Substitutions at the interface between a nanobody and a DUF7684 family protein

The starting design was a nanobody of 112 residues, set against a DUF7684 family protein from Parvularcula marina through all three CDR loops and part of its framework. All structures and changes in binding described here came from computation, not experiment. Residues are numbered sequentially along each chain, without an antibody numbering scheme.

Target sequence: MDQLEYFHLPPGGTPPELSCQQPFAAVVVIKADISAEWRRSVSRWLVQSGCLYMMAWGTESSAWDDSVDHANLEAFDYDEIPDEHLVMTTWHDNEPLEDVLWFATNSLEHPVRKIARLILIDISTQERRIEIMNSIARSAD

Starting nanobody: EVQLVESGGGLVQAGGSLRLSCVASGIILSKYPLAWYRQPPGNERDWVATIFGRGTAYADSVKGRFTVSRDNAKNTLYLQMNSLEPEDTATYYCWDEYHRIWGQGTLVTVSS

Folding the sequences together gives this model.
Amino acid sequence: MDQLEYFHLPPGGTPPELSCQQPFAAVVVIKADISAEWRRSVSRWLVQSGCLYMMAWGTESSAWDDSVDHANLEAFDYDEIPDEHLVMTTWHDNEPLEDVLWFATNSLEHPVRKIARLILIDISTQERRIEIMNSIARSAD
Amino acid sequence: EVQLVESGGGLVQAGGSLRLSCVASGIILSKYPLAWYRQPPGNERDWVATIFGRGTAYADSVKGRFTVSRDNAKNTLYLQMNSLEPEDTATYYCWDEYHRIWGQGTLVTVSS
């Protein structure tokens, strides 16, 4: 992973447009109360946009893991998902964000695809770029 | 402290089957991608299979013969190995990619 791209996504907001269809990994940071319906829509967006690895950190992170897994199945009509389209997921509720970021930037590996693009989606009512960039700096230490 | 302990290895004749287990402590296995690797005598460790979310992936050399699965209630990762060949002889390790922790390994010997 050469670069991390940061996006702020307020609850209920429209996910960003990504410039290409390259596979990517996503760290989804959740610091707000989220409706299940909107979580499902963002999960579909991740899968449809080419996400192959999603790491959920924060509020109801296990529900985000489940939601992305469901969106992956839904994209293939609940049939067998081809290996190159399998979305790996993790969830984290009691671990420092810097540990997740370190894993995402240094050790992340999809078993059948190379992932060169890493994005961070900050789901919060107020943009937390400075706080999150500090966590990224701590993860590099 | 996170520990992974493999078991189920042994001597088996070609064409036979074995099921390997990897019991985890100190982590919830369903949170993380988990893998089996194997190290043939005198060689490097080779990837065998990974389980992640609801998906699985396999090395070409084992597709159709090996199945990875997970029992979340027992916090245990399994590798079902069928139609074993002498080339499958190796020490088998489970691997927690996120924590970067290996188990101690379990030896599988496939005789002709």
């Amino acid at each position: 992973m050469d670069q991390l791209e940061y996006f702020h996504l307020p609850p209920g907001g429209t996910p960003p447009e990504l410039s290409c269809q390259q596979p990517f990994a996503a760290v989804v940071v959740i610091k707000a109360d989220i409706s299940a319906e909107w979580r499902r829509s963002v999960s579909r967006w991740l899968v449809q946009s080419g996400c192959l690895y999603m790491m959920a950190w924060g509020t109801e992170s296990s529900a985000w893991d489940d939601s992305v897994d469901h969106a992956n199945l839904e994209a293939f009509d609940y049939d067998e998902i081809p290996d190159e389209h399998l979305v790996m997921t993790t969830w984290h509720d009691n671990e420092p964000l810097e540990d997740v970021l370190w894993f995402a930037t240094n050790s992340l590996e999809h078993p059948v695809r190379k992932i060169a693009r890493l994005i961070l989606i900050d789901i919060s009512t107020q943009e937390r770029r400075i706080e999150i960039m500090n966590s990224i700096a701590r993860s590099a230490d | 402290e996170v520990q992974l302990v493999e078991s189920g290895g042994g001597l088996v004749q070609a064409g036979g089957s074995l099921r390997l287990s990897c019991v985890a402590s100190g982590i919830i296995l369903s949170k993380y991608p988990l893998a089996w690797y194997r190290q043939p005598p005198g060689n490097e460790r080779d990837w065998v299979a990974t389980i992640f979310g609801r998906g699985t992936a396999y090395a070409d050399s084992v597709k159709g013969r090996f199945t990875v699965s997970r029992d979340n209630a027992k916090n245990t990762l399994y590798l079902q190995m069928n139609s074993l060949e002498p080339e499958d002889t190796a020490t088998y390790y489970c691997w927690d990619e996120y924590h970067r922790i290996w188990g101690q390994g379990t030896l599988v010997t496939v005789s002709s």

The nanobody lay across the target strand running from Met88 to His92. In CDR1, Lys31 rested on target Trp91 and formed a salt bridge with Asp93, Tyr32 hydrogen bonded to Glu95, and Pro33 sat on Met88 and Thr90. In CDR2, Phe52 covered target Leu86, Val87 and Met88, Arg54 lay against helical Asp69 and Leu73, and Ala57 touched Pro111. Glu97 and Tyr98 of CDR3 met target Phe103. From the framework, Trp47 contacted target Pro111 and Lys63 paired with Asp83. This design was the first template, meaning the best design so far, from which each variant was made and against which it was compared.

The first variant combined Tyr32Leu and Thr50Leu, and was predicted to diminish binding. Leucine could not supply the hydrogen bond from binder Tyr32 to target Glu95, and at position 50 it added bulk where threonine had only grazed target Met88 and Pro111. Either could have mattered, but the variant had no reliable modelled placement to inspect. The template stayed.

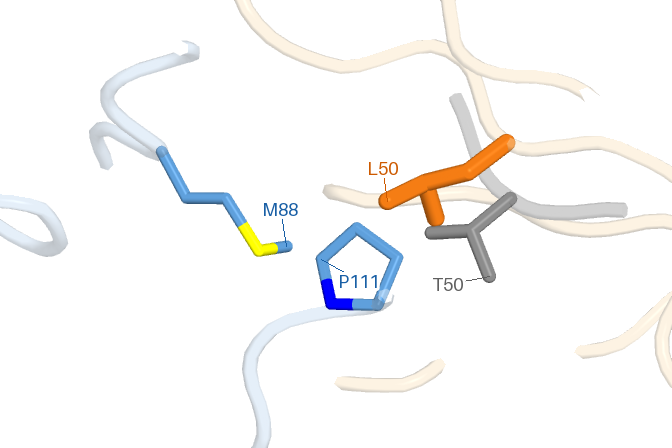
Thr50Leu beside target Met88 and Pro111, with the old side chain gray, the new one orange and target residues blue. Throughout, dashed lines are the polar contacts of just the one model drawn; only those that persist from model to model count as bonds in the text.

Phe52Met left predicted binding essentially unchanged. Methionine kept the contacts with target Leu86 and Met88 but lost Val87, while binder Lys31 gained a backbone hydrogen bond with target Trp91. An aromatic ring therefore seemed dispensable here, although this exchange offered no advantage and was not kept.

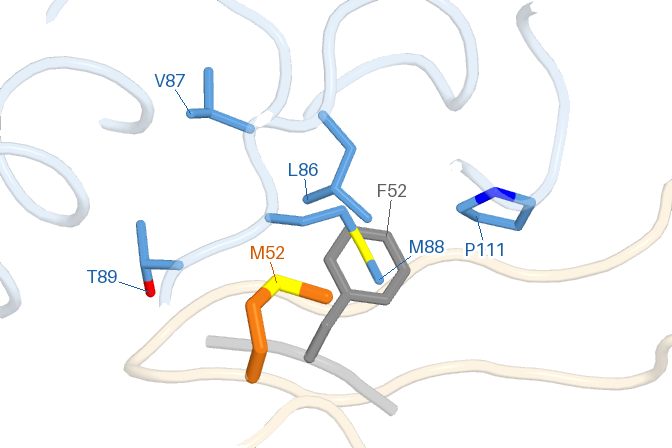
Phe52Met with target Leu86, Val87, Met88, Thr89 and Pro111.

Together, Ala57Met, Glu97Asp and Tyr98Phe were predicted to boost binding. Where alanine had reached only target Pro111, the long, flexible methionine also lay against Asp83, Leu86, Met88 and His110. Binder Asp97 stayed on target Phe103 but gave up the glutamate's hydrogen bond to the Glu109 backbone. Binder Phe98, lacking a hydroxyl, lost the bond to target Glu95 and added Val100 to its contacts with His92 and Phe103. The Lys31 backbone bond to target Trp91 also appeared. Broader nonpolar packing plausibly outweighed the lost hydrogen bonds, though no substitution could be credited alone. All three entered the template.

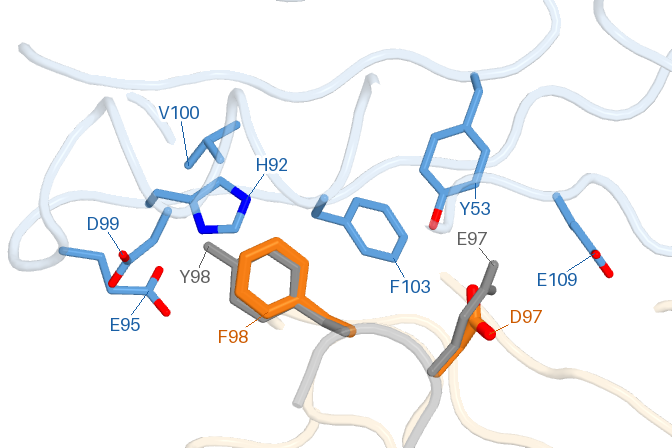
Tyr98Phe and Glu97Asp near target Tyr53, His92, Glu95, Val100, Phe103 and Glu109.

A variant carrying Phe52Tyr, Gly55Lys and Asp97Thr was predicted to diminish binding sharply. It added a hydroxyl to the ring covering target Leu86 to Met88, put a long charged chain where glycine had skimmed Leu86, and removed the carboxylate near target Phe103. Crowding around CDR2 was one possibility, but the model gave no dependable arrangement of the complex, and the variant was dropped.

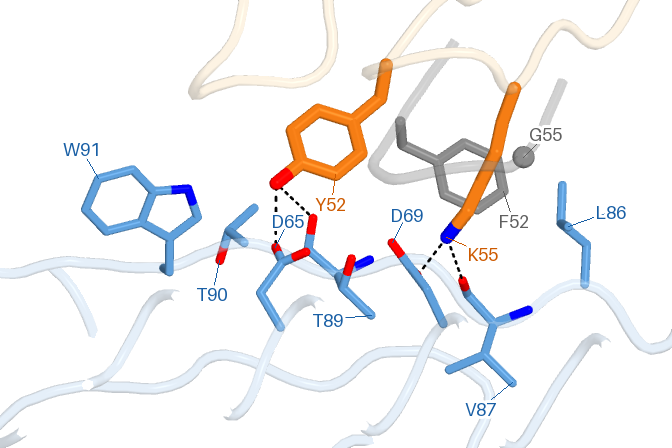
Phe52Tyr and Gly55Lys with target residues including Asp65, Asp69, Leu86, Val87 and Thr89.

With Leu34Met, predicted binding was about the same. Neither side chain made a consistent contact with the target, so this conservative CDR1 exchange had little to act on. The template retained leucine.

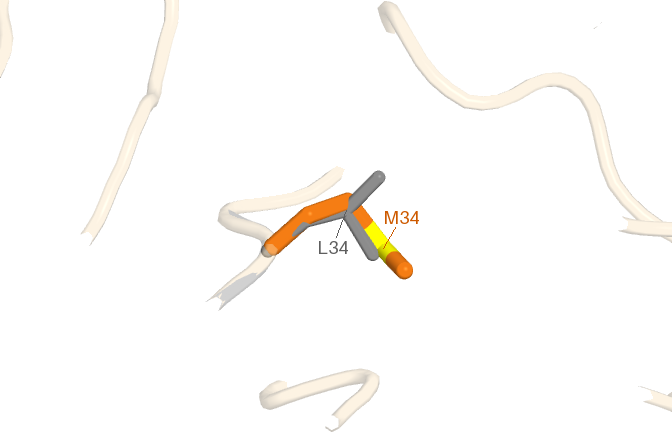
Leu34Met, with no target residue close enough to be drawn.

Lys31Tyr, Gly53Ser and Arg54Asn came next, and were predicted to diminish binding greatly. Binder Lys31 had rested on target Trp91 and bonded to Asp93 and Asn94, and tyrosine could not replace its charge. Serine added a side chain close to target Asp65, Asp69 and Thr89, while asparagine shortened the residue lying on Asp69. The complex could not be modelled with confidence, leaving the cause unresolved and the template unaltered.

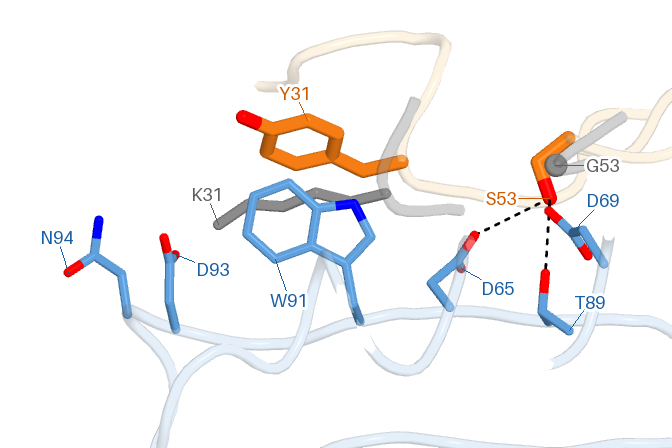
Lys31Tyr and Gly53Ser with target Asp65, Asp69, Thr89, Trp91, Asp93 and Asn94.

Pairing Phe52Leu with Gly53Arg was predicted to diminish binding. Leucine preserved the nonpolar character facing target Leu86 to Met88, and arginine might seem suited to nearby Asp65 and Asp69, yet no trustworthy placement emerged. Since methionine had been tolerated at position 52, a lack of room for arginine was a reasonable but unproven suspicion. Neither substitution was kept.

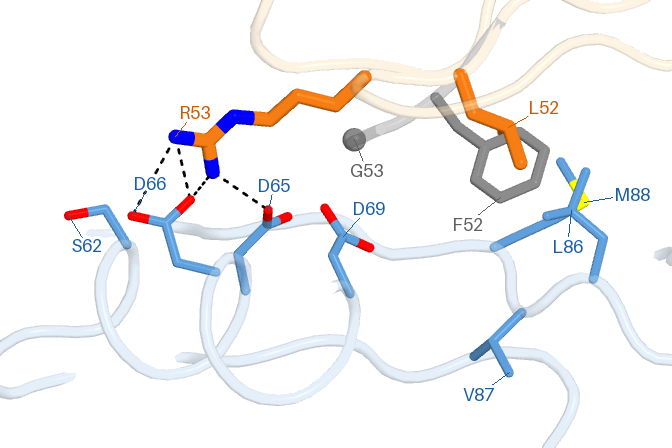
Phe52Leu and Gly53Arg with target residues including Asp65, Asp66, Asp69, Leu86, Val87 and Met88.

On its own, Phe52Thr was predicted to boost binding strongly. Threonine gave up the ring's contact with target Val87, kept Leu86 and Met88, and formed a hydrogen bond to the backbone of Thr89. Nearby, binder Arg54 lost a backbone hydrogen bond to target Asp69 and settled on Leu73. A small side chain with both a methyl and a hydroxyl apparently suited this spot, serving the nonpolar surface and the strand's polar backbone at once, which neither phenylalanine nor methionine had done. Thr52 joined the template.

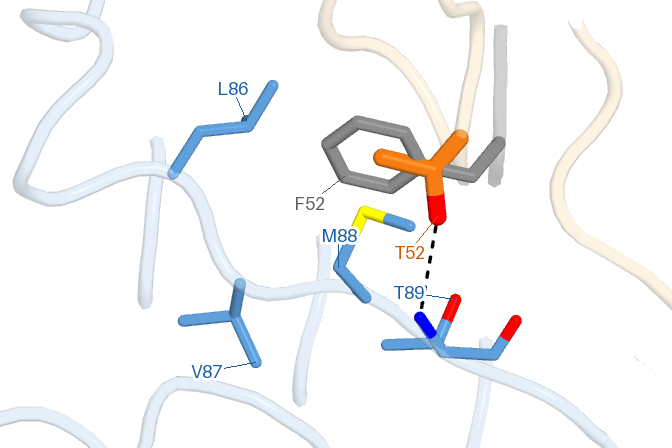
Phe52Thr with target Leu86, Val87, Met88 and Thr89.

The combination of Met57Ala, Asp97Phe and Phe98Tyr was predicted to diminish binding markedly. Binder Ala57 retained only target Asp83, abandoning Leu86, His110 and Pro111. Binder Asp97 had by now been hydrogen bonding to target Tyr53, and phenylalanine traded this for packing on Met88, Glu109 and Pro111. Binder Tyr98 regained target Glu95 but lost Val100, while binder Tyr32 lost its hold on both His92 and Glu95. The two tyrosines may have competed for that glutamate. The result fitted the value of the earlier triple substitution without separating its parts, and the template stood.

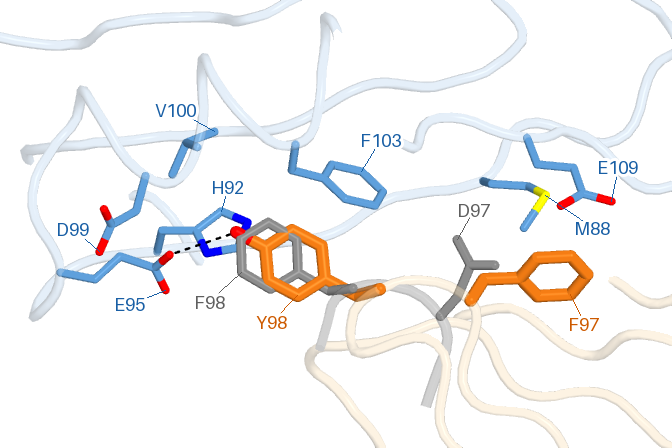
Phe98Tyr and Asp97Phe with target residues including Met88, His92, Glu95, Val100, Phe103 and Glu109.

Ser30Thr with Arg54Phe was predicted to boost binding. Binder Ser30 had only brushed target Trp91, whereas Thr30 made a backbone hydrogen bond to it. Binder Phe54 extended the arginine's contact with target Leu73 to include Asp69 and His70. Despite the acidic residues on this helix, a flat nonpolar ring seemed to cover it well, and the arginine had made no salt bridge that could be lost. Both substitutions were carried forward, with the credit undivided.

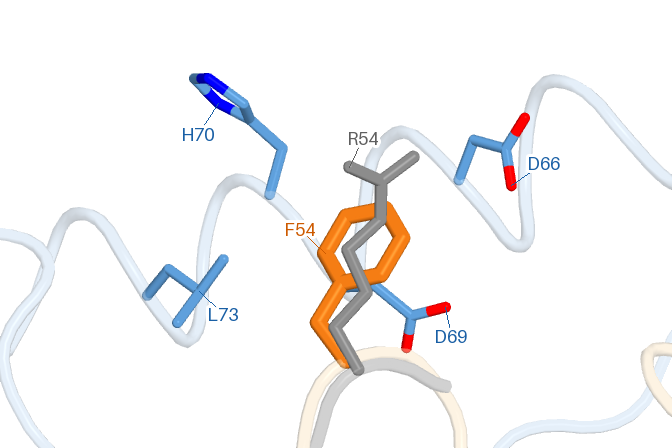
Arg54Phe with target Asp66, Asp69, His70 and Leu73.

For Gly53Ala, Phe54Tyr and Tyr58Leu together, the prediction was greatly diminished binding. Binder Tyr54 hydrogen bonded to target Asp66 and stayed on Asp69, but left His70 and Leu73. Binder Ala53 and Leu58, like their predecessors, made only glancing contacts. Binder Met57 gained target Met88, but Thr52 lost both Leu86 and its bond to Thr89, and Pro33 also lost Thr89. The added methyl or hydroxyl may have shifted CDR2 off the strand. The variant was set aside.

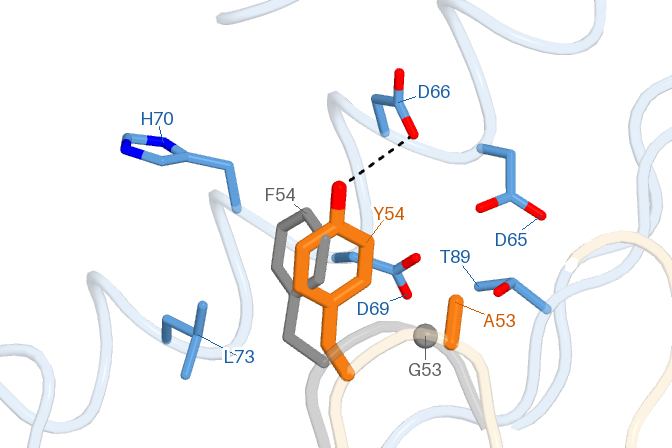
Phe54Tyr and Gly53Ala with target Asp65, Asp66, Asp69, His70, Leu73 and Thr89.

The single substitution Pro33Tyr was predicted to diminish binding steeply. The compact proline had nestled against target Met88, Thr89 and Thr90 at the center of the interface, and with tyrosine no convincing complex was found. The larger ring probably did not fit, and losing proline's backbone constraint may have compounded the problem. Proline remained in the template.

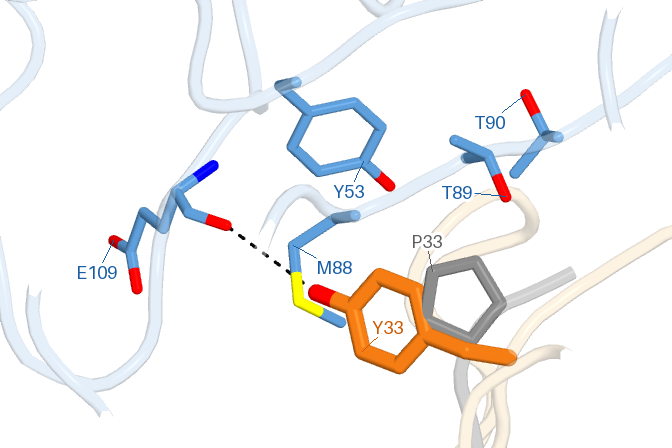
Pro33Tyr with target Tyr53, Met88, Thr89, Thr90 and Glu109.

Introducing Gly53Asn and Asp97Asn was predicted to diminish binding substantially. Binder Asn53 gained a hydrogen bond to target Asp65, and Asn97 exchanged the bond to target Tyr53 for contact with Phe103 and a bond to the Ser107 backbone. Binder Phe54 picked up target Ile81 and Leu86, and Met57 picked up Met88. However, the Lys31 backbone bond to target Trp91 disappeared, as did the packing of binder Pro33 on Thr89 and of Thr52 on Leu86. The new contacts seemed to come at the cost of the fit along the strand, and the template was retained.

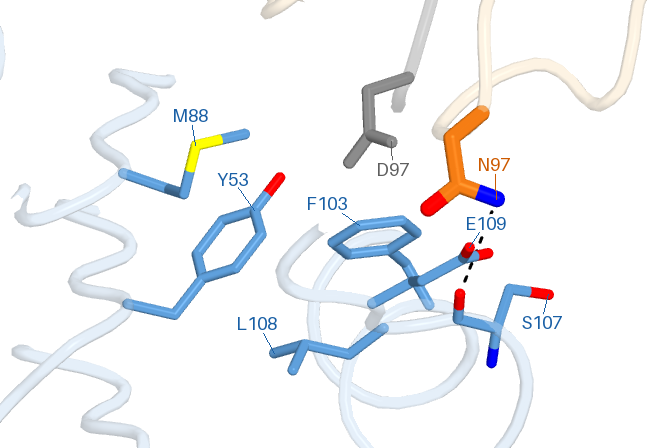
Asp97Asn with target residues including Tyr53, Phe103, Ser107 and Glu109.

Lys31Arg, Pro33Trp and Phe98Leu were jointly predicted to diminish binding severely. Arginine preserved the charge facing target Asp93, but tryptophan put a very large ring against Met88 to Thr90, and leucine removed the aromatic face from His92, Val100 and Phe103. The variant's placement was uncertain. Given the result with Pro33Tyr, the tryptophan might have been enough to explain the loss. None of the three was adopted.

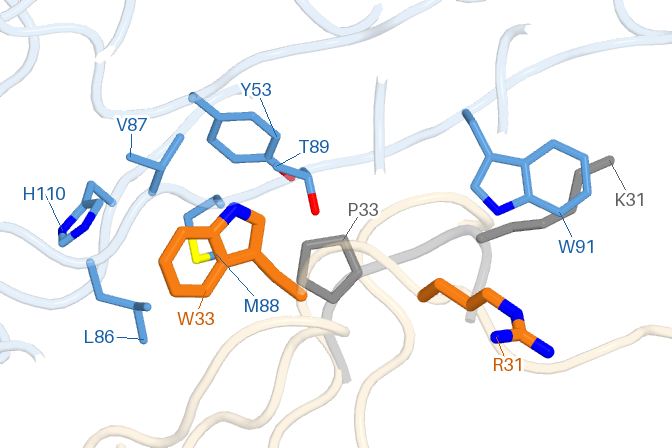
Lys31Arg and Pro33Trp, laid onto the template's pose, with target residues including Tyr53, Met88, Thr89 and Trp91.

Leu29Ile made no appreciable difference to predicted binding. Neither isomer consistently touched the target, and the template kept its leucine.

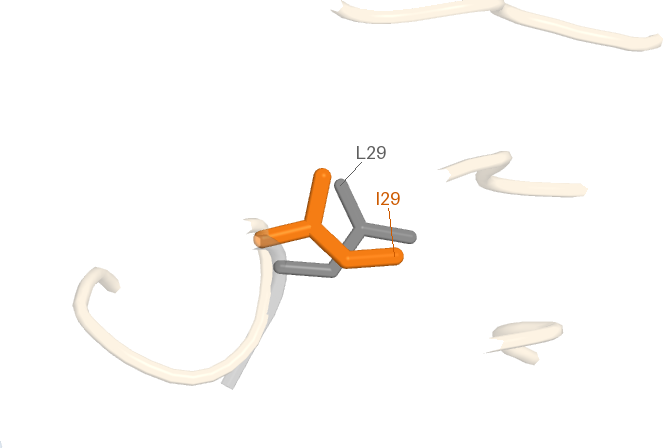
Leu29Ile, with no target residue near enough to be shown.

The best design overall carried Ser30Thr, Phe52Thr, Arg54Phe, Ala57Met, Glu97Asp and Tyr98Phe. It had a confidently modelled interface and was predicted to bind far better than the starting nanobody.

Final nanobody: EVQLVESGGGLVQAGGSLRLSCVASGIILTKYPLAWYRQPPGNERDWVATITGFGTMYADSVKGRFTVSRDNAKNTLYLQMNSLEPEDTATYYCWDDFHRIWGQGTLVTVSS

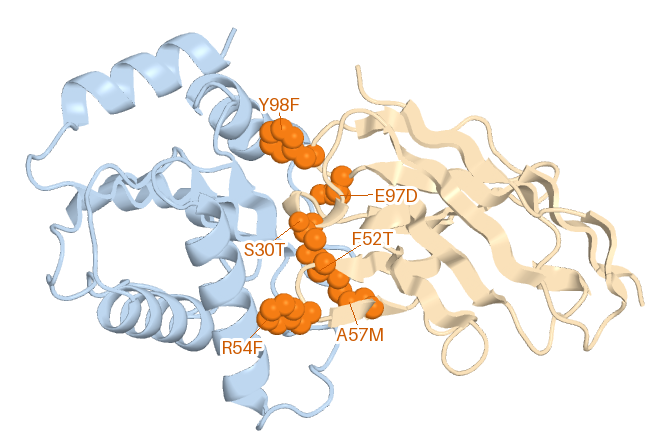
The whole final complex, with the target pale blue, the binder pale orange and side chains that differ from the start as orange spheres.

Taken together, the predictions favored a close fit along the target strand from Met88 to His92. The best evidence, from single substitutions, supported compact proline at binder position 33 and small, hydrogen-bonding threonine at 52. In the favored design, binder Thr30 and Lys31 made backbone hydrogen bonds with target Trp91, Lys31 supplied a positive charge for Asp93, and Tyr32 a hydroxyl for Glu95. Around this core, and judged only in combinations, the predictions favored nonpolar cover: phenylalanine at 54 for target His70 and Leu73, methionine at 57 for Leu86, His110 and Pro111, and phenylalanine at 98 for His92, Val100 and Phe103. Binder Asp97 provided a short acidic partner for target Tyr53, while framework Trp47 and Lys63 held target Pro111 and Asp83.

The predictions disfavored large aromatic residues at binder position 33. Every variant that replaced binder Gly53 also fared worse, although each carried other substitutions, so glycine was the cautious choice there. Conservative exchanges away from the target offered nothing, and variants that gained hydrogen bonds at the edges while loosening contact with the central strand were predicted to bind far less well.